Engineer: Which surface of the target does this nanobody cover? The target is the 2-O-methyltransferase NoeI from Ferrimicrobium acidiphilum.

Target sequence: MLLGLGRGKSFPLSLGEARINIQSVSDLGTLQSCIIDINEELMIPPLLGHTPFLVDVGANIGQWTASVKLFLPDAQVLAVEPDPRSFDRLKSNVSNLSGVECINCAAGSEPGYAPLYRQPLSTMSTLQPSSGDALDDVLEVLIQPLDDLLQEADNIDLLKIDVEGSELDVLRGCKRSLEHSALLLVEISLARGSTNGINFLAELKQLQPKARIIKFGRPLGHRSQPLCQDVLLALN

Starting binder: QVQLQESGGGLVQPGGSLRLSCAASGSTFSKMILGWYRQPPGKQREWVATITSTGKINYADSVKGRFAISRDNAKNTVYLQMNDLKPEDTAVYYCNAFNRYGESWGQGTQVTVSS

A model of the two together, with the target as the first chain:
Amino acid sequence: MLLGLGRGKSFPLSLGEARINIQSVSDLGTLQSCIIDINEELMIPPLLGHTPFLVDVGANIGQWTASVKLFLPDAQVLAVEPDPRSFDRLKSNVSNLSGVECINCAAGSEPGYAPLYRQPLSTMSTLQPSSGDALDDVLEVLIQPLDDLLQEADNIDLLKIDVEGSELDVLRGCKRSLEHSALLLVEISLARGSTNGINFLAELKQLQPKARIIKFGRPLGHRSQPLCQDVLLALN
Amino acid sequence: QVQLQESGGGLVQPGGSLRLSCAASGSTFSKMILGWYRQPPGKQREWVATITSTGKINYADSVKGRFAISRDNAKNTVYLQMNDLKPEDTAVYYCNAFNRYGESWGQGTQVTVSS
């Protein structure tokens, strides 16, 4: 089974009610990391009630959504994923889960339509390509502000933003939604020479003056040169 | 479900103007994100403009400053005012409505800019 991964072969993996179709070692590793991060590193379930409303921006193939539903089966989740290949897998992987809605668009600051730069592994698509990235192809995707995807009455118990470099654009498009959000989970850049992480946090603090960091995830990359890190914030 | 019907297409000379309309059926129009797309002859469909439920607007670079999208929620209608038309604006224009539950497309209206 695992020897066929990355060679066009796949296998289903049951996670509670979800059936995740694993197509690569990276798919499996990401799923494992989601489970560990949610339950052990960030300890998210004790911070939430039994029927929370969660928004998963950058849902990829649904590993995070399925993992959080494993611990909180009555959670309501809105999953947002721009890449059509990942989106088709997301829908299939979470189709047995109640309370999950999926939207095929990117979240951003303004409505629009922009190139999405895909890499050979479908979970590494970005609107912000780096010089020297290996690219599979480029396709146009719809961009919508999160505030236009959510209703004014929606209270968000946790907003997760992991969009491979466009986090600040997502933030700028969700100002109203942030006022109704209790927790924010965001992956920020720690890459050498980058100010993206500090710029995100600075703008977030201006929008939500009571925002405070309550947990850090595991930094990814080398300990002396980390690349990114999850940050869990309380917004009220 | 939203059903969409475009109108207002036709033949126009370069530099002229047209106004496209898209009438929608259904009670959720005011909550939908509305857009115009076009398919030039022999090319793929391309985005032209979007207006969101909260009134945010954006345009493709090729039409910015010449085209204006607007909506009238009382009439369940979205408009595209097209000014200073150029031969490269020749296409079938499609209306689109989108929300978190799905999207709908009209059948299209032909715009031809010919000298």

Analyst: It covers several strands, neighboring loops and part of a helix, where hydrophobic and acidic side chains mix. All structures and outcomes here are computed by a model, so they are plausible but unmeasured. Numbering is sequential along each chain, without an antibody scheme. Each trial is compared with the template, the best design so far.

Engineer: I'm curious whether T54A+Y101W leaves the target bound more firmly.

Analyst: No, less firmly, the model predicts. In the binder's CDR2, Thr54 hydrogen-bonds to target Asp148, which alanine only grazes. In CDR3, Tyr101 rests against target Glu101, and tryptophan hydrogen-bonds to it. The lost bonding may outweigh that gain, but the edits aren't separated.

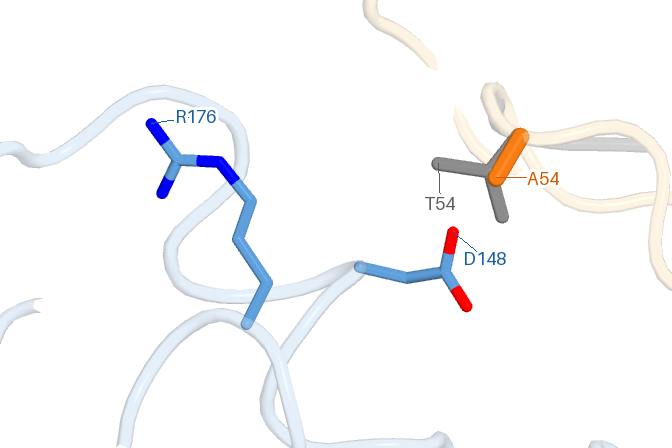
T54A near target Asp148 and Arg176, with the old side chain gray, the new one orange and target residues blue. Only one of the repeated predictions is pictured each time, with dashes for its possible hydrogen bonds; the discussion ignores those that don't recur across predictions.

Engineer: Before I put N58R+G102I on the order sheet, does it hurt binding?

Analyst: No, it's predicted to help, and both edits enter the template. Binder Asn58 hydrogen-bonds to the backbone of target Pro111. Arginine instead lies along target Pro111 and Pro145 and forms a salt bridge with Asp148. Binder position 102 makes no steady contact either way. The charge pairing plausibly helps, though the pose also shifts, bringing framework Tyr37 onto target Leu142 and framework Arg45 onto target Tyr113.

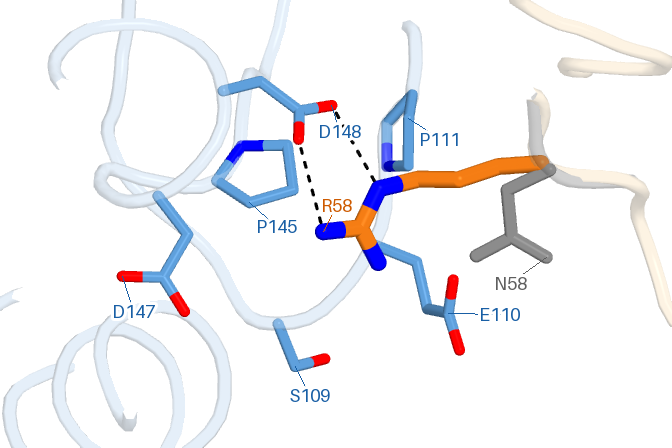
N58R near target Pro111, Pro145 and Asp148, with the old binder laid onto the new pose.

Engineer: What does T54Y+F98H do to the strength of the complex?

Analyst: It greatly weakens the modelled complex, leaving no reliable placement. In the template, binder Thr54 hydrogen-bonds to target Gln151, and CDR3's Phe98 nestles among target Ile103, Cys105 and Leu142. Polar histidine may suit that hydrophobic patch poorly, and tyrosine may crowd position 54.

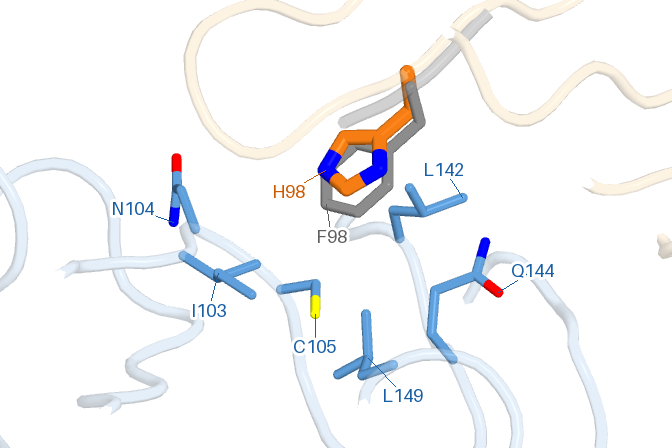
F98H beside target Ile103, Cys105 and Leu142.

Engineer: Does T50W+R100W hold the target more firmly than the template does?

Analyst: No, far less firmly by prediction, and the binder's position becomes uncertain. Binder Thr50 normally sits against target Pro111, while binder Arg100 leans on target Ile103 and pairs with Glu101. Added bulk or the lost charge could be responsible.

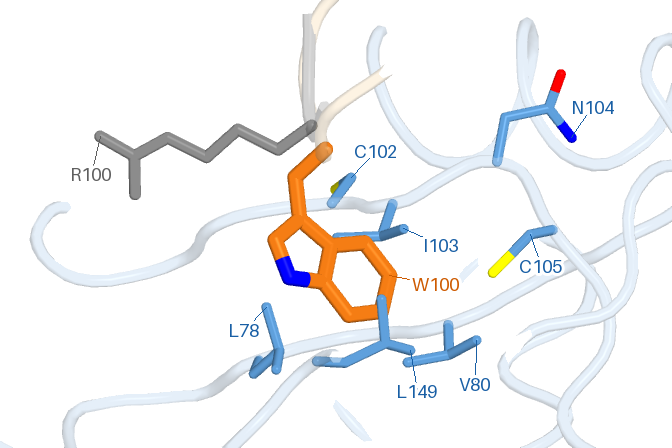
R100W near target Leu78, Ile103 and Leu149, with the variant laid onto the earlier pose.

Engineer: Before I order E103N, does it hurt binding?

Analyst: No, it actually helps predicted binding, so it carries forward. The binder's CDR3 Glu103 rests on target Leu142, which asparagine hardly reaches. That doesn't explain the gain, though shedding a negative charge near an acidic surface might.

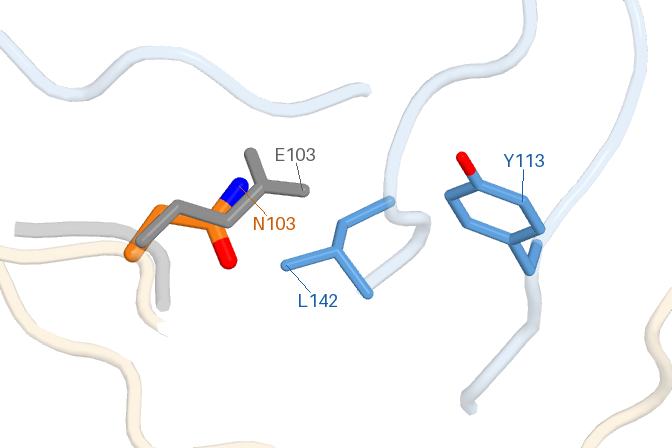
E103N beside target Tyr113 and Leu142.

Engineer: What does Y101F do to the complex?

Analyst: It strengthens it in the model and joins the template. Binder Tyr101 hydrogen-bonds to target Glu101, whereas phenylalanine lacks the hydroxyl and keeps no stable contact. Binder Ser53 also loses its hydrogen bond to target Gln151, so the contacts leave this improvement unexplained.

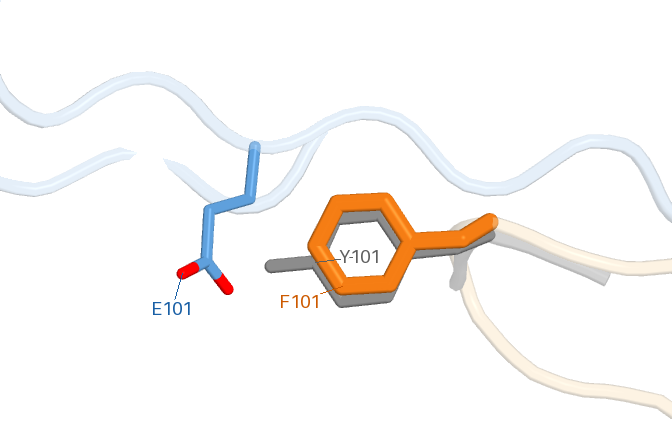
Y101F beside target Glu101.

Engineer: I'd appreciate your insight on F98Y. Is the target bound more firmly?

Analyst: No, much less firmly, as computed. Tyrosine keeps phenylalanine's contacts and even adds a hydrogen bond to the backbone of target Asn104. Burying a hydroxyl in this hydrophobic patch probably costs more than the bond repays.

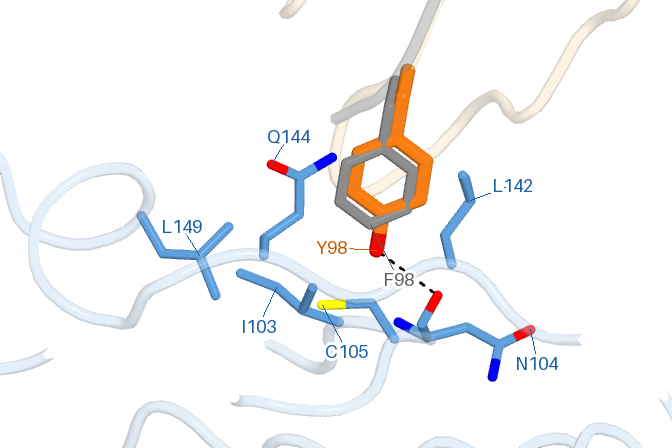
F98Y among target Ile103, Asn104, Cys105 and Leu142.

Engineer: Would binding suffer if I ordered F98L+N99S?

Analyst: No, it's expected to improve, and both edits are kept. Leucine retains contact with target Ile103, Cys105, Leu142 and Gln144, giving up Asn104. Binder Ser99 brushes target Cys102 and Ile103, where asparagine had no lasting contact. Binder Phe101 now meets target Lys91 and Glu101 and forms a backbone-to-backbone hydrogen bond with Cys102. The smaller side chains may let CDR3 settle against the strand, though neither edit earns the credit alone.

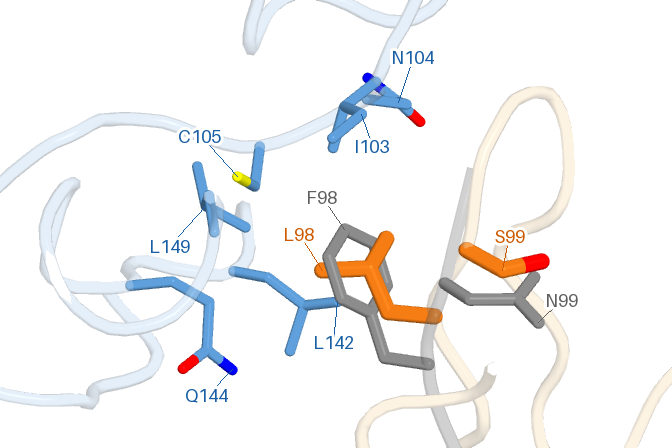
F98L+N99S beside target Ile103, Cys105, Leu142 and Gln144.

Engineer: How does R58I+L98W affect the strength of the complex?

Analyst: It weakens it sharply in the prediction, with no dependable binding arrangement. Isoleucine cannot replace binder Arg58's salt bridge to target Asp148, and tryptophan may be too large for leucine's place between target Ile103 and Leu142.

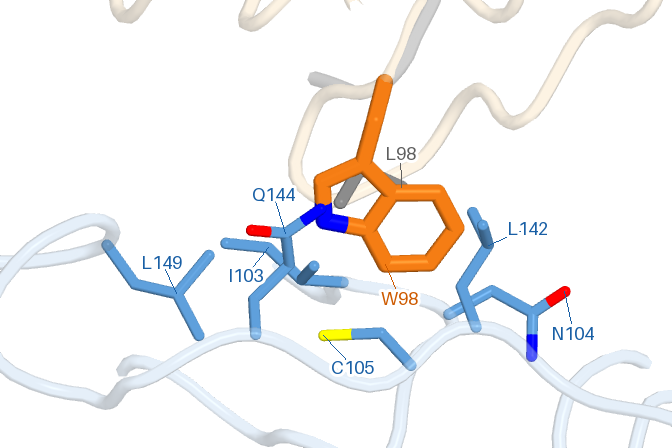
L98W near target Ile103, Cys105 and Leu142, with the variant laid onto the earlier pose.

Engineer: Does T54S leave the target bound more firmly?

Analyst: No, about as firmly in the model, so the template keeps threonine. Serine preserves the hydrogen bond to target Gln151 but loses the close fit against Gln151 and Glu152. Threonine's methyl group apparently adds little.

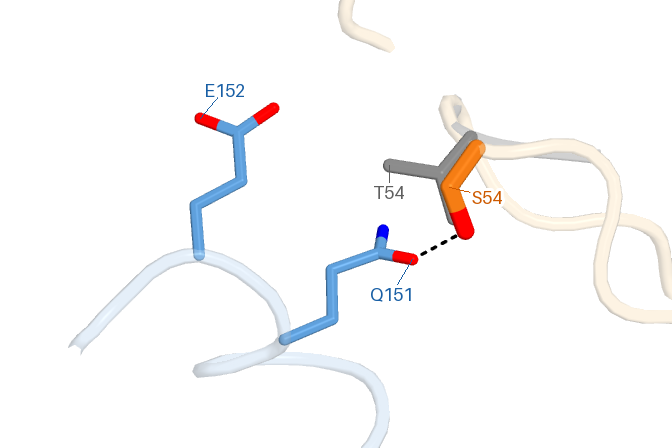
T54S beside target Gln151 and Glu152.

Engineer: Before R58N+L98F goes on the order sheet, does it hurt binding?

Analyst: Yes, predicted binding suffers badly, and no trustworthy pose emerges. The edits remove the salt bridge to target Asp148 and return a larger ring to the patch around target Ile103. Both residues belong to the starting binder, which suggests that their fit depends on the surrounding sequence.

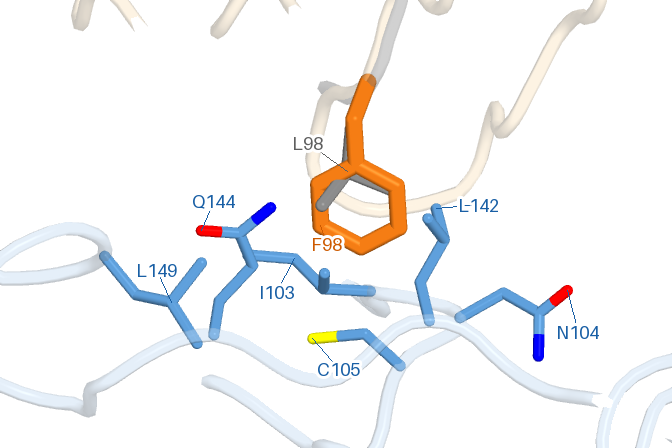
L98F near target Ile103, Leu142 and Gln144, with the variant laid onto the earlier pose.

Engineer: What does K56R+R100K do to the complex?

Analyst: Nothing notable is predicted, and the template stands. Binder position 56 keeps its salt bridge to target Asp148. Binder Lys100 still pairs with target Glu101 and touches Ile103, though it loses Leu78. Positive charge seems to matter more than which residue supplies it.

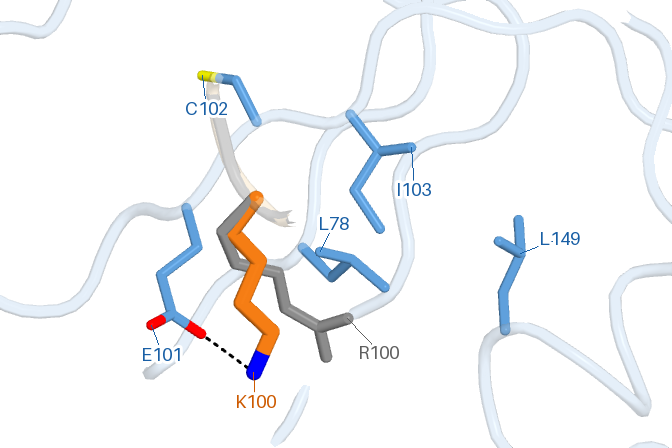
R100K near target Leu78, Glu101 and Ile103.

Engineer: I'm curious whether R58G+R100Y gives a firmer hold.

Analyst: No, the computed hold is far weaker. The salt bridges to target Asp148 and Glu101 both vanish, and glycine only skims target Pro111. The binder shifts, with its Tyr100 lying against target Phe53, Leu78, Leu150 and Glu152. Those contacts apparently cannot make up for the losses.

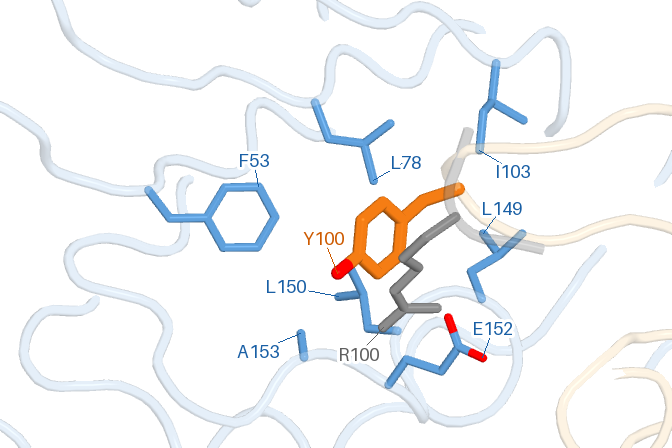
R100Y near target Phe53, Leu78, Leu150 and Glu152, with the old binder laid onto the new pose.

Engineer: If I order N96D, does binding suffer?

Analyst: Yes, it's expected to. Both side chains at this CDR3 position touch target Leu142, but binder Asn103 loses a hydrogen bond to target Asn104. A negative charge beside leucine is probably also unfavorable.

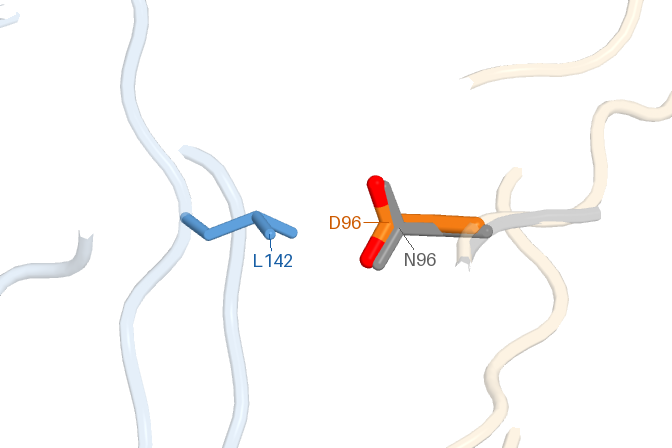
N96D beside target Leu142.

Engineer: What does T52N+L98W do to binding strength?

Analyst: It lowers it greatly in the model, which cannot place the binder with confidence. The template's Thr52 touches target Asp148 and hydrogen-bonds to Gln151. Asparagine may disturb that fit, while tryptophan may overfill the patch around target Ile103. Their shares are unknown.

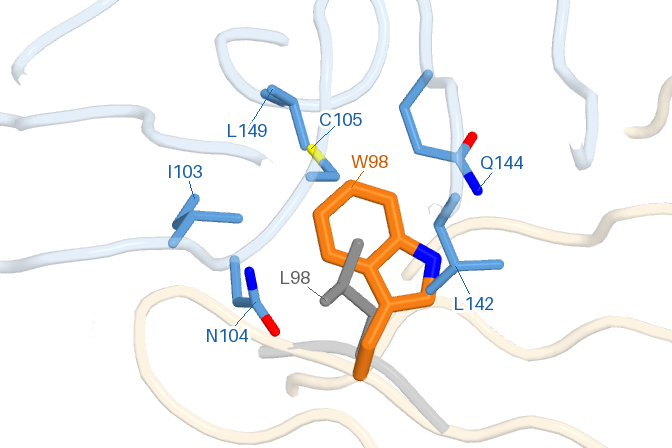
L98W near target Ile103, Leu142 and Leu149, with the variant laid onto the earlier pose.

Engineer: Does L98H leave the target more firmly bound?

Analyst: No, far less firmly by prediction, without a credible docked arrangement. This single edit swaps leucine for a polar ring at the patch formed by target Ile103, Cys105 and Leu142. Together with F98Y, it suggests that this patch tolerates polar groups poorly.

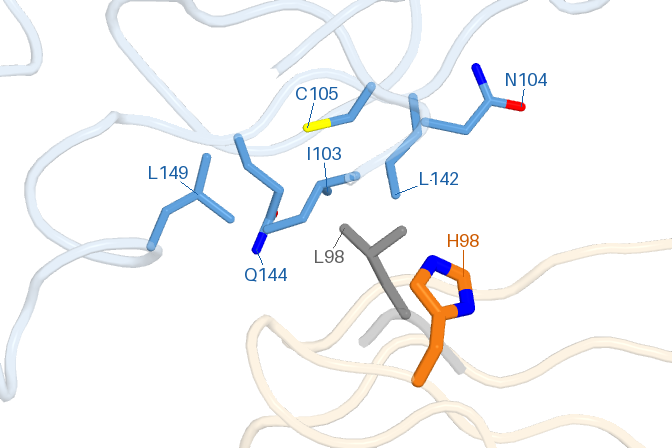
L98H among target Ile103, Cys105 and Leu142.

Engineer: Which design comes out best overall?

Analyst: The one carrying N58R+F98L+N99S+Y101F+G102I+E103N. It is predicted to bind far better than the start, with a confidently modelled interface.

Final binder: QVQLQESGGGLVQPGGSLRLSCAASGSTFSKMILGWYRQPPGKQREWVATITSTGKIRYADSVKGRFAISRDNAKNTVYLQMNDLKPEDTAVYYCNALSRFINSWGQGTQVTVSS

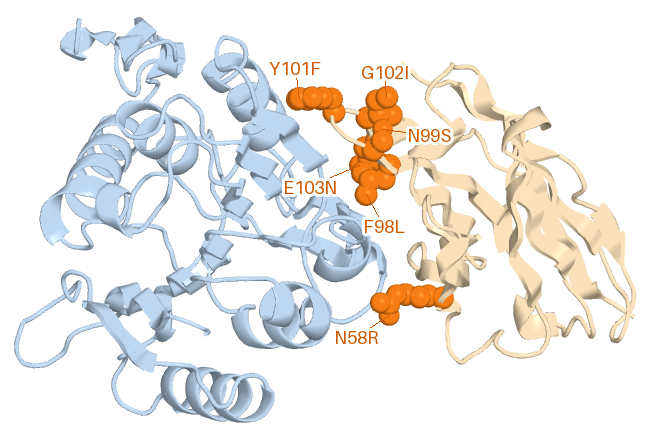
The whole final complex, with the target pale blue, the binder pale orange and side chains that differ from the start as orange spheres.

Engineer: So what does this target want from a binder?

Analyst: The predictions favor a medium-sized, nonpolar side chain such as leucine at binder position 98, against target Ile103, Cys105 and Leu142. They favor positive charges at binder positions 56 and 58 for target Asp148, and at 100 for target Glu101. Lysine or arginine serves at 56 and 100.

Small hydroxyl-bearing residues at binder positions 52 and 54 hydrogen-bond to target Gln151. Binder Phe101 and Asn103 line the target strand at Cys102 and Asn104, while framework Tyr37, Arg45, Trp47 and Trp105 cover target Pro111 through Tyr113, along with Leu142.

The predictions disfavor polar rings at binder position 98 and acidic residues at 96 and 103. Tryptophan at 98 and loss of the positive charge at 58 or 100 also look worth avoiding, though that evidence comes only from paired edits.